Mutations in a nanobody directed at a B30.2/SPRY domain-containing protein

The target was a B30.2/SPRY domain-containing protein from Percomorphaceae.

Target sequence: MYLLYIPLLHYIHSVSFCVLSPSVPGPRAGCWMLQMCGCTRAEFLRYSCGFTLDPDTAHQLLALSDGDRKVLVVNQHRSYPDRPDRFSFYYQVLSRESLTRRCYWEVKMRGMVDVAVAYKSVSRSGDESAFGTFDDSWSLECRENRFELVHDSIQTPISGPHSSRVGVYLDHSAGILSFYSISETMTLLHRVQTTFAEPLHAGLSLYSDGVTAEIIV

Starting nanobody sequence (numbered sequentially, not by an antibody scheme): EVQLVESGGGVVQPGGSLRLSCAASGFTSGSYVMYWYRQAAGIERELIASIFSSGRTRYVDSVKGRFTISRDNSENTMYLQMNSLRAEDTGLYYCAARVYGEGRYRDQYWGQGTLVTVSS

This is the structural model for those sequences.
Amino acid sequence: MYLLYIPLLHYIHSVSFCVLSPSVPGPRAGCWMLQMCGCTRAEFLRYSCGFTLDPDTAHQLLALSDGDRKVLVVNQHRSYPDRPDRFSFYYQVLSRESLTRRCYWEVKMRGMVDVAVAYKSVSRSGDESAFGTFDDSWSLECRENRFELVHDSIQTPISGPHSSRVGVYLDHSAGILSFYSISETMTLLHRVQTTFAEPLHAGLSLYSDGVTAEIIV
Amino acid sequence: EVQLVESGGGVVQPGGSLRLSCAASGFTSGSYVMYWYRQAAGIERELIASIFSSGRTRYVDSVKGRFTISRDNSENTMYLQMNSLRAEDTGLYYCAARVYGEGRYRDQYWGQGTLVTVSS
């Protein structure tokens, strides 16, 4: 399986390149159609899934704009209605839609941002509501000089190039979650292989006044 | 300034018990999560237990059922009750806290560590 990617990278840059490879004819084509490496950014962008951020989940200090795809930390409460699903402790927000198919999106950031996926059942209040605290969310903490994945309170340092843009690929049914640094090149930061027990939502956590994040789908 | 001071480490035989304490001072406001970490010789520090402001706790599998973390918010003190100690529990035990203040910036503070030795 793994060795099949190298020839395809030199040859084809499309969704269907796995079945068209001249070096692996016949019935084995189906087993490597689960392309995990070697995809270009253009190929990932074909898995763009339309979602927006849910204002009913947004912390009172988060202002949504650009069709609920951009979020800004402000210094005055937004006077949002009280909702059971609203984050009340951290400056966090979830996507409105659950991500049930192969999805790719990018997050463009200014300032410190955590890029996450989470079950809808995640805590909304108190210090335990940070993404990555329990097994119901995965959070990429994006800092100036480093990345760190947090899941079930386990912190995994990640080396990778600086970027104000990260890519996220989710294949819920295959149990795959991957993060990428997006600059002149697309660099794999980290890949999670697990079993997702519930539908997942995209999530963002923002850290201080004036920080922004924008979902690019 | 936030300070964390551990105490209660020592030498104990296998199967024995120890109770560690972590006195916290210098917190002005906000919510904080407290942790115990352990460092055996030649190994990186590992998180072993967490306690949230709510009182909710989490443990790694290797200590679950043997160790109990607790906190007394009125005295700003965290405890680790360690029962059924094994030789593999030998190491430096660190108290840590993550303080969540205005702006949600995560600062983590560390104690100096207290040594636990489990030997015959």

All structures and binding effects described here were inferred by computation rather than measured.

1. With Q108->F in CDR3 of the binder, the modelled complex seemed more tightly bound than the starting one. The glutamine had made no stable contact, whereas the phenylalanine lay against target Q155, probably burying additional surface. Binder Y37 and R58 also gained hydrogen bonds to the backbones of target S153 and T133, respectively. The mutation was carried forward.

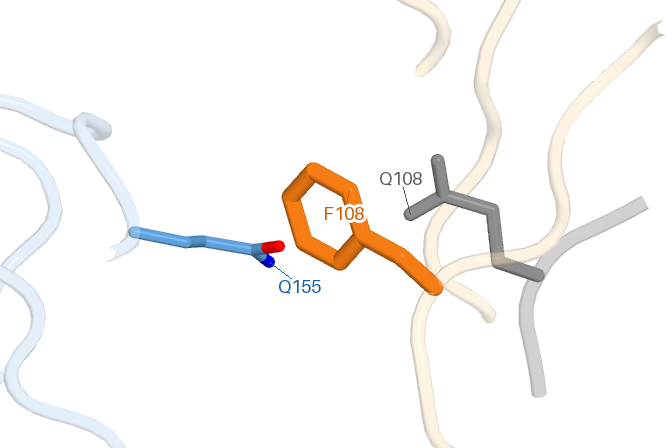
Q108->F beside target Q155, with the old side chain in gray, the new one in orange and the target in blue. These views use one predicted model apiece and draw its polar contacts as dashes; the discussion ignores those that don't recur across predictions.

2. The CDR1 mutant V33->Y was predicted to bind more weakly than the best design so far and was discarded. The valine had rested against target D127. A large ring may be harder to accommodate there, although the mutant could not be placed reliably enough to show this.

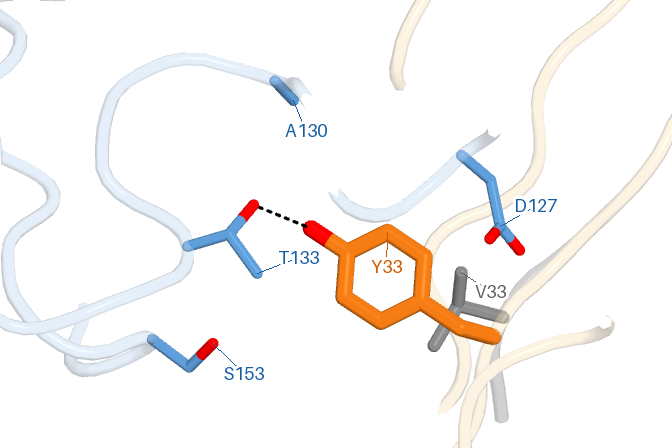
V33->Y with target D127, A130, T133 and S153.

3. The predicted effect on affinity of S53->N in CDR2 with G103->V in CDR3 was strongly detrimental. Binder S53 had hydrogen-bonded to target D127 through both backbone and side chain, and G103 had grazed the target aromatics F89, Y90, Y91 and Y207. Either larger residue might have crowded its site, but no dependable binding geometry emerged. Neither was kept.

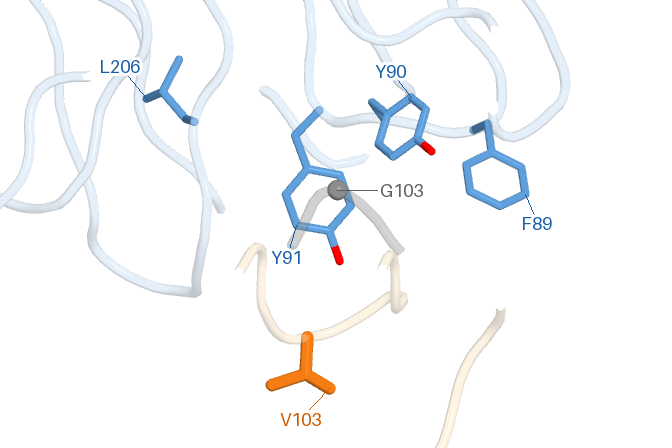
G103->V, with the mutant superposed on the earlier design's pose, near target F89, Y90, Y91 and L206.

4. Together, Y35->N (CDR1), F52->D (CDR2) and Y100->I (CDR3) made predicted binding much worse and were dropped. Binder F52 had covered target D127, E128, T133 and F134, Y100 had leaned on target Y90 and D127, and Y35 had only brushed target S153. The mutant's placement was uncertain. Replacing a ring with a carboxylate beside two acidic residues was a plausible cause, though not an isolated one.

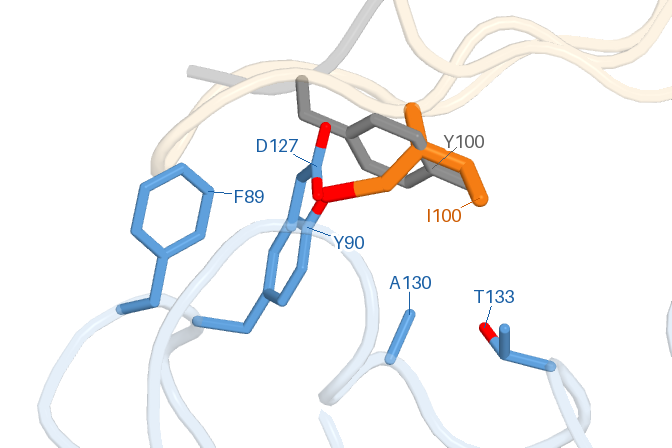
Y100->I with target F89, Y90, D127, A130 and T133.

5. With F52->N in CDR2 and R98->Q in CDR3, the modelled complex seemed far more loosely bound, and the pair was rejected. It removed both the ring lying across target D127, E128, T133 and F134 and the charge that had formed a salt bridge with target E141. Either loss could have mattered, and the new contacts could not be assigned with confidence.

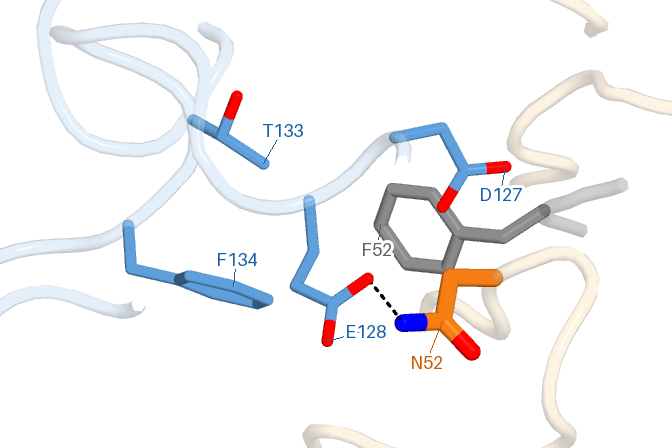
F52->N with target D127, E128, T133 and F134.

6. The CDR3 mutant carrying Y100->W and E102->F was predicted to bind more weakly than the best design so far and was set aside. Binder Y100 had contacted target Y90 and D127, while the E102 backbone had hydrogen-bonded to target Y91. The added bulk may have disturbed the loop, but there was no reliable model to confirm it.

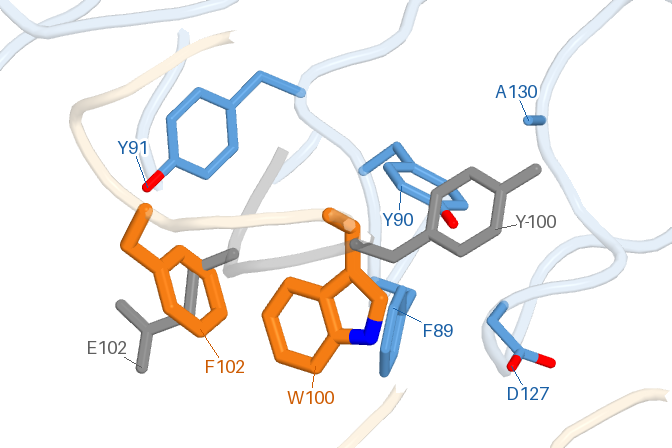
Y100->W and E102->F with target F89, Y90, Y91, D127 and A130.

7. Essentially no effect on affinity was expected from Y32->D (CDR1), S53->G (CDR2) and Y105->W (CDR3), which were not adopted. Binder position 32 remained in marginal contact with target D127, and G53 preserved the backbone hydrogen bond to that residue while losing the side-chain one. W105 retained the tyrosine's packing against target Y90 and Y207 and added A130. The serine hydroxyl thus appeared dispensable, unless the tryptophan compensated for it.

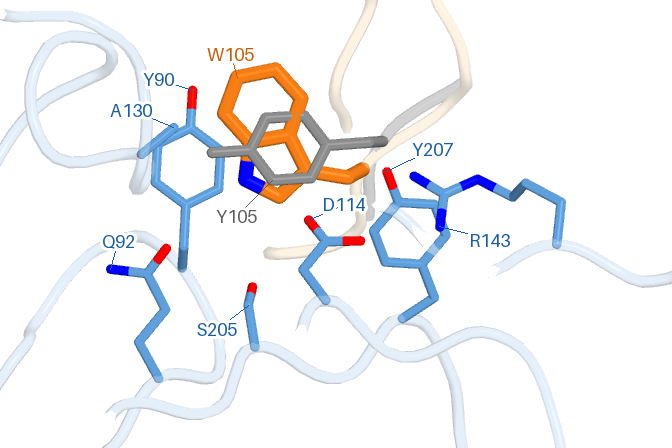
Y105->W among target residues including Y90, A130 and Y207.

8. S31->L in CDR1 and Y100->G in CDR3 made the nanobody bind better in the prediction, and both were carried forward. Position 31 had no persistent contact before or after, and the glycine gave up the tyrosine's contacts with target Y90 and D127. However, binder Y32 now settled against target F89 and D127, and binder V33 exchanged packing on D127 for a backbone hydrogen bond to it. Binder Y37 lost its bond to target S153. Removing the ring may have let CDR1 seat more closely, though neither mutation was tested alone.

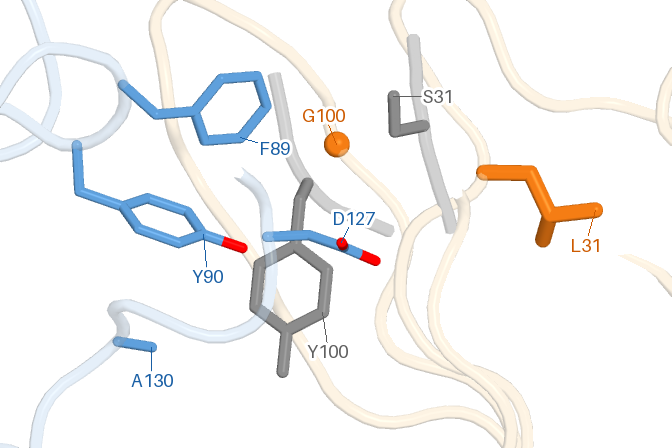
Y100->G and S31->L with target F89, Y90, D127 and A130.

9. With V33->Y in CDR1 and R104->I and Y105->N in CDR3, the modelled complex seemed much more loosely bound, and none was retained. Binder R104 had lain along target F89, Y90 and Y91 and hydrogen-bonded to the backbones of F89 and Y207, while binder Y105 had packed against target M112 and Y207. Their replacements scarcely reached this surface, and binder R56 lost contact with target F134. These losses apparently outweighed the gains, which included Y33 contacts with target T133 and S153 and a salt bridge from binder D107 to target R143.

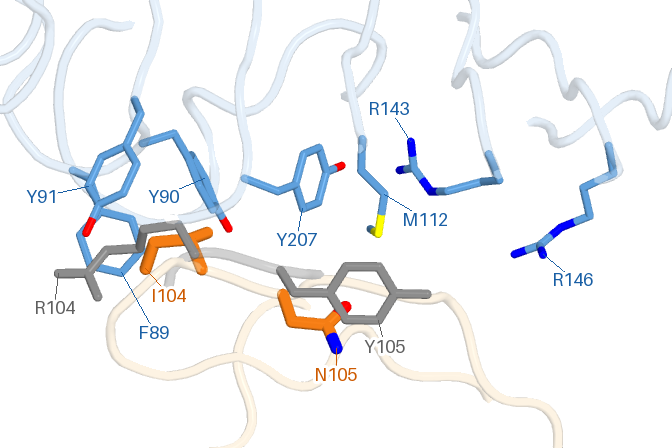
R104->I and Y105->N among target residues including F89, Y90, Y91, M112 and Y207.

10. The mutant combining S54->D in CDR2 and D107->G in CDR3 was predicted to bind far more weakly than the best design so far and was discarded. Binder S54 had sat at the edge of target D127 and E128, and the aspartate put a like charge close to E128, suggesting repulsion. The glycine lost only a faint contact with target R146, but may also have loosened CDR3. Binder R56 no longer reached target F134, and new contacts around target S153 evidently did not compensate.

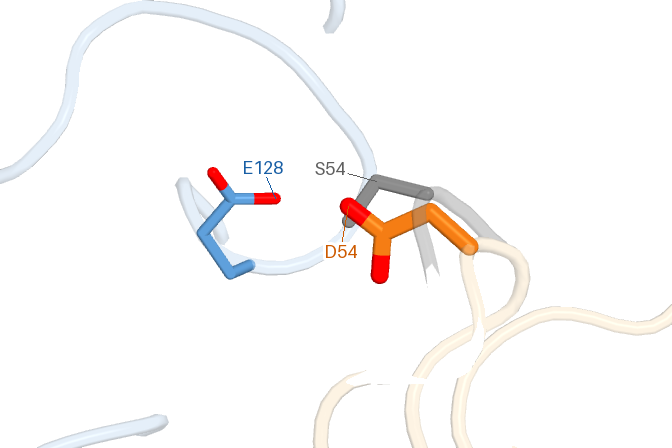
S54->D beside target E128.

11. The computed effect on affinity of G30->D (CDR1), R58->K (CDR2) and R106->I (CDR3) was beneficial, and all three were carried forward. The binder shifted on the target. K58 kept the salt bridge to target D152 and the contact with F134, lost a hydrogen bond to T133, and added packing against D152 and S153. I106 gave up a salt bridge to target D114 but touched F89 as well as Y90, rings that suit a nonpolar partner. Position 30 still had no stable contact. Elsewhere, binder V33, L47 and R98 gained packing on target D127, Q155 and Y90, respectively, while binder F52 left target F134 and binder R104 left target F89. The gain could not be traced to one mutation.

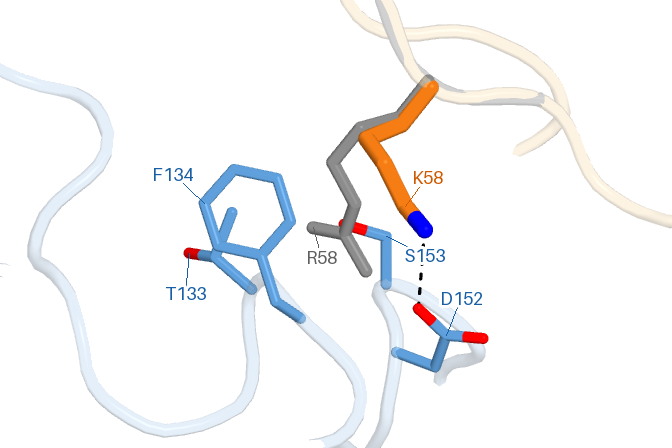
R58->K, with the old binder superposed on the new pose, near target T133, F134, D152 and S153.

12. F52->K and S53->H in CDR2, with Y105->E in CDR3, made predicted binding much worse and were rejected. The mutant had no well-defined position on the target. It lacked the ring that had covered target D127, E128 and T133, and carried a bulkier residue where S53 had bonded to D127. The glutamate might also have been repelled by target D209, which Y105 had contacted along with S208.

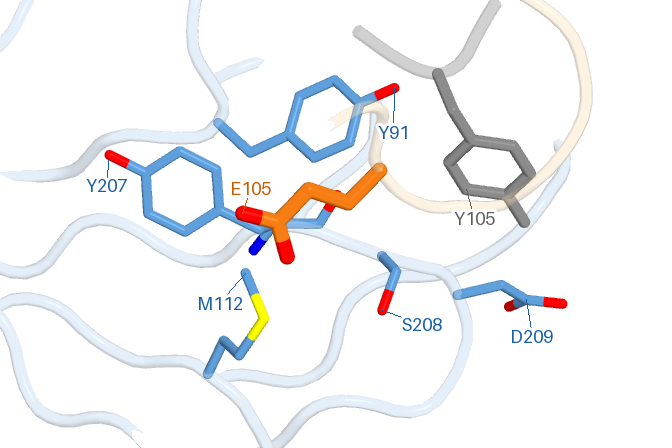
Y105->E, with the mutant superposed on the earlier design's pose, near target residues including Y207, S208 and D209.

13. With Y32->F in CDR1 and Y105->F in CDR3, the modelled complex seemed about as tightly bound, so the best design so far was unchanged. F32 maintained the contacts with target F89 and D127. F105 stayed on target S208 and D209 and also reached V73 and Y91, without evident benefit. Neither hydroxyl appeared important.

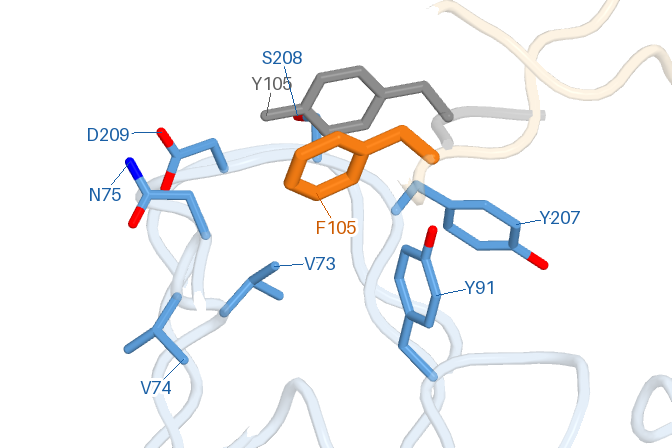
Y105->F among target residues including V73, Y91, S208 and D209.

14. The mutant with Y32->F in CDR1 and R104->K and Y105->R in CDR3 was predicted to bind about as strongly as the best design so far and was not adopted. F32 again met target F89 and D127, and K104 preserved the backbone hydrogen bond to target Y91. R105 only skimmed target Y91 and D209, suggesting that a ring at this position was not essential.

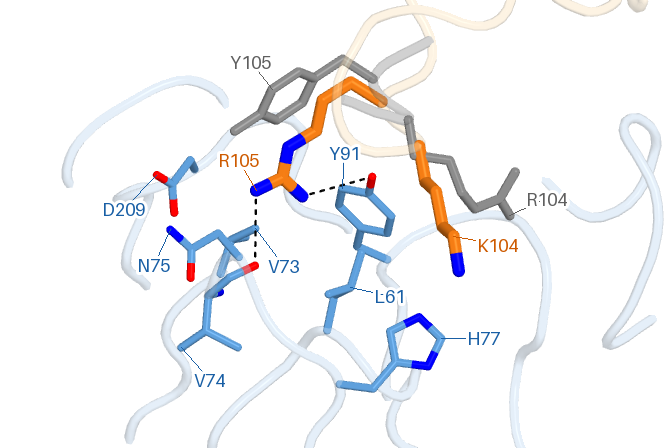
Y105->R and R104->K among target residues including V73, Y91 and D209.

15. The expected effect on affinity of Y32->N in CDR1 with K58->F in CDR2 was strongly detrimental, and both were dropped. The first removed the ring resting on target F89 and D127. The second removed the charge paired with target D152, which phenylalanine cannot supply. With no trustworthy model of the complex, either remained a possible cause.

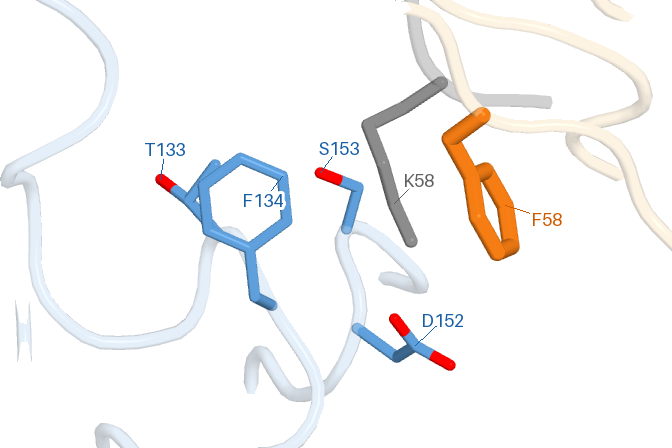
K58->F with target T133, F134, D152 and S153.

16. R56->T and K58->N in CDR2, with I106->G in CDR3, made the nanobody bind far worse in the prediction and were discarded. Binder R56 and K58 had formed salt bridges with target E128 and D152, respectively, and both had lain against F134. I106 had contacted target F89 and Y90. Short, neutral replacements presumably could not sustain these interactions, although the mutant's binding mode was unresolved.

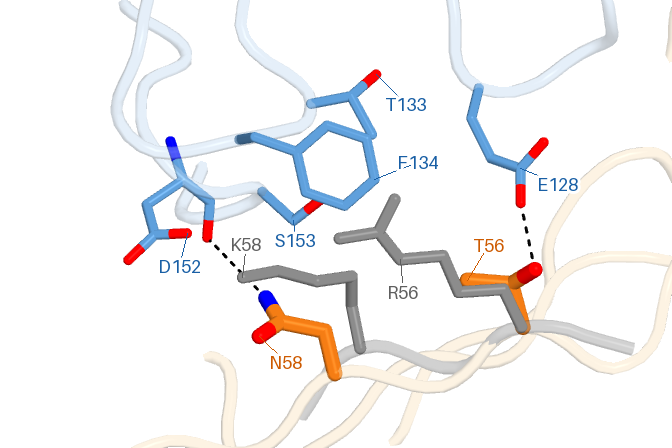
K58->N and R56->T with target E128, T133, F134, D152 and S153.

The best design overall carried G30->D, S31->L, R58->K, Y100->G, R106->I and Q108->F. It was predicted to bind far better than the starting nanobody, and its interface was modelled with confidence.

Final sequence: EVQLVESGGGVVQPGGSLRLSCAASGFTSDLYVMYWYRQAAGIERELIASIFSSGRTKYVDSVKGRFTISRDNSENTMYLQMNSLRAEDTGLYYCAARVGGEGRYIDFYWGQGTLVTVSS

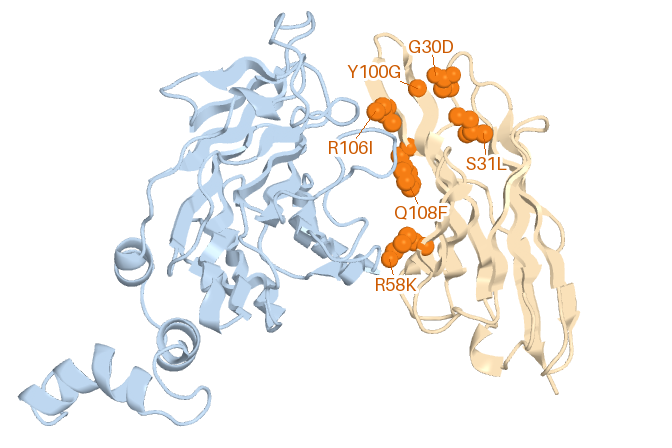
The final complex, with the target in pale blue, the binder in pale orange and the side chains that differ from the start as orange spheres.

The predictions favored a binder that engaged both the acidic and the aromatic loops of this target. Target D127 was held by a ring at binder position 32, valine at 33, phenylalanine at 52 and backbone hydrogen bonds from 33 and 53, the latter apparently best kept small. Target E128 and D152 were matched by a neutral hydrogen-bond donor at binder position 54 and long, positive side chains at 56 and 58, which also lay against target F134.

On the aromatic side, target F89 and Y90 were met by nonpolar binder I106, supported by Y32 and R98, while the backbone of arginine or lysine at binder position 104 bonded to target Y91. Binder position 105 tolerated several large side chains, and glycine sufficed at 100. Framework Y37 and L47 extended the interface to target Q155, and framework E44 to target P157. Phenylalanine was favored at binder position 108, although its initial contact was not among those of the final model.

The predictions disfavored tyrosine at binder position 33. Judging only from combined mutations, they also argued against enlarging 53 or 103, losing the ring at 52 or the charges at 56 and 58, and placing acidic side chains at 52, 54 or 105, where they would face the target's own carboxylates.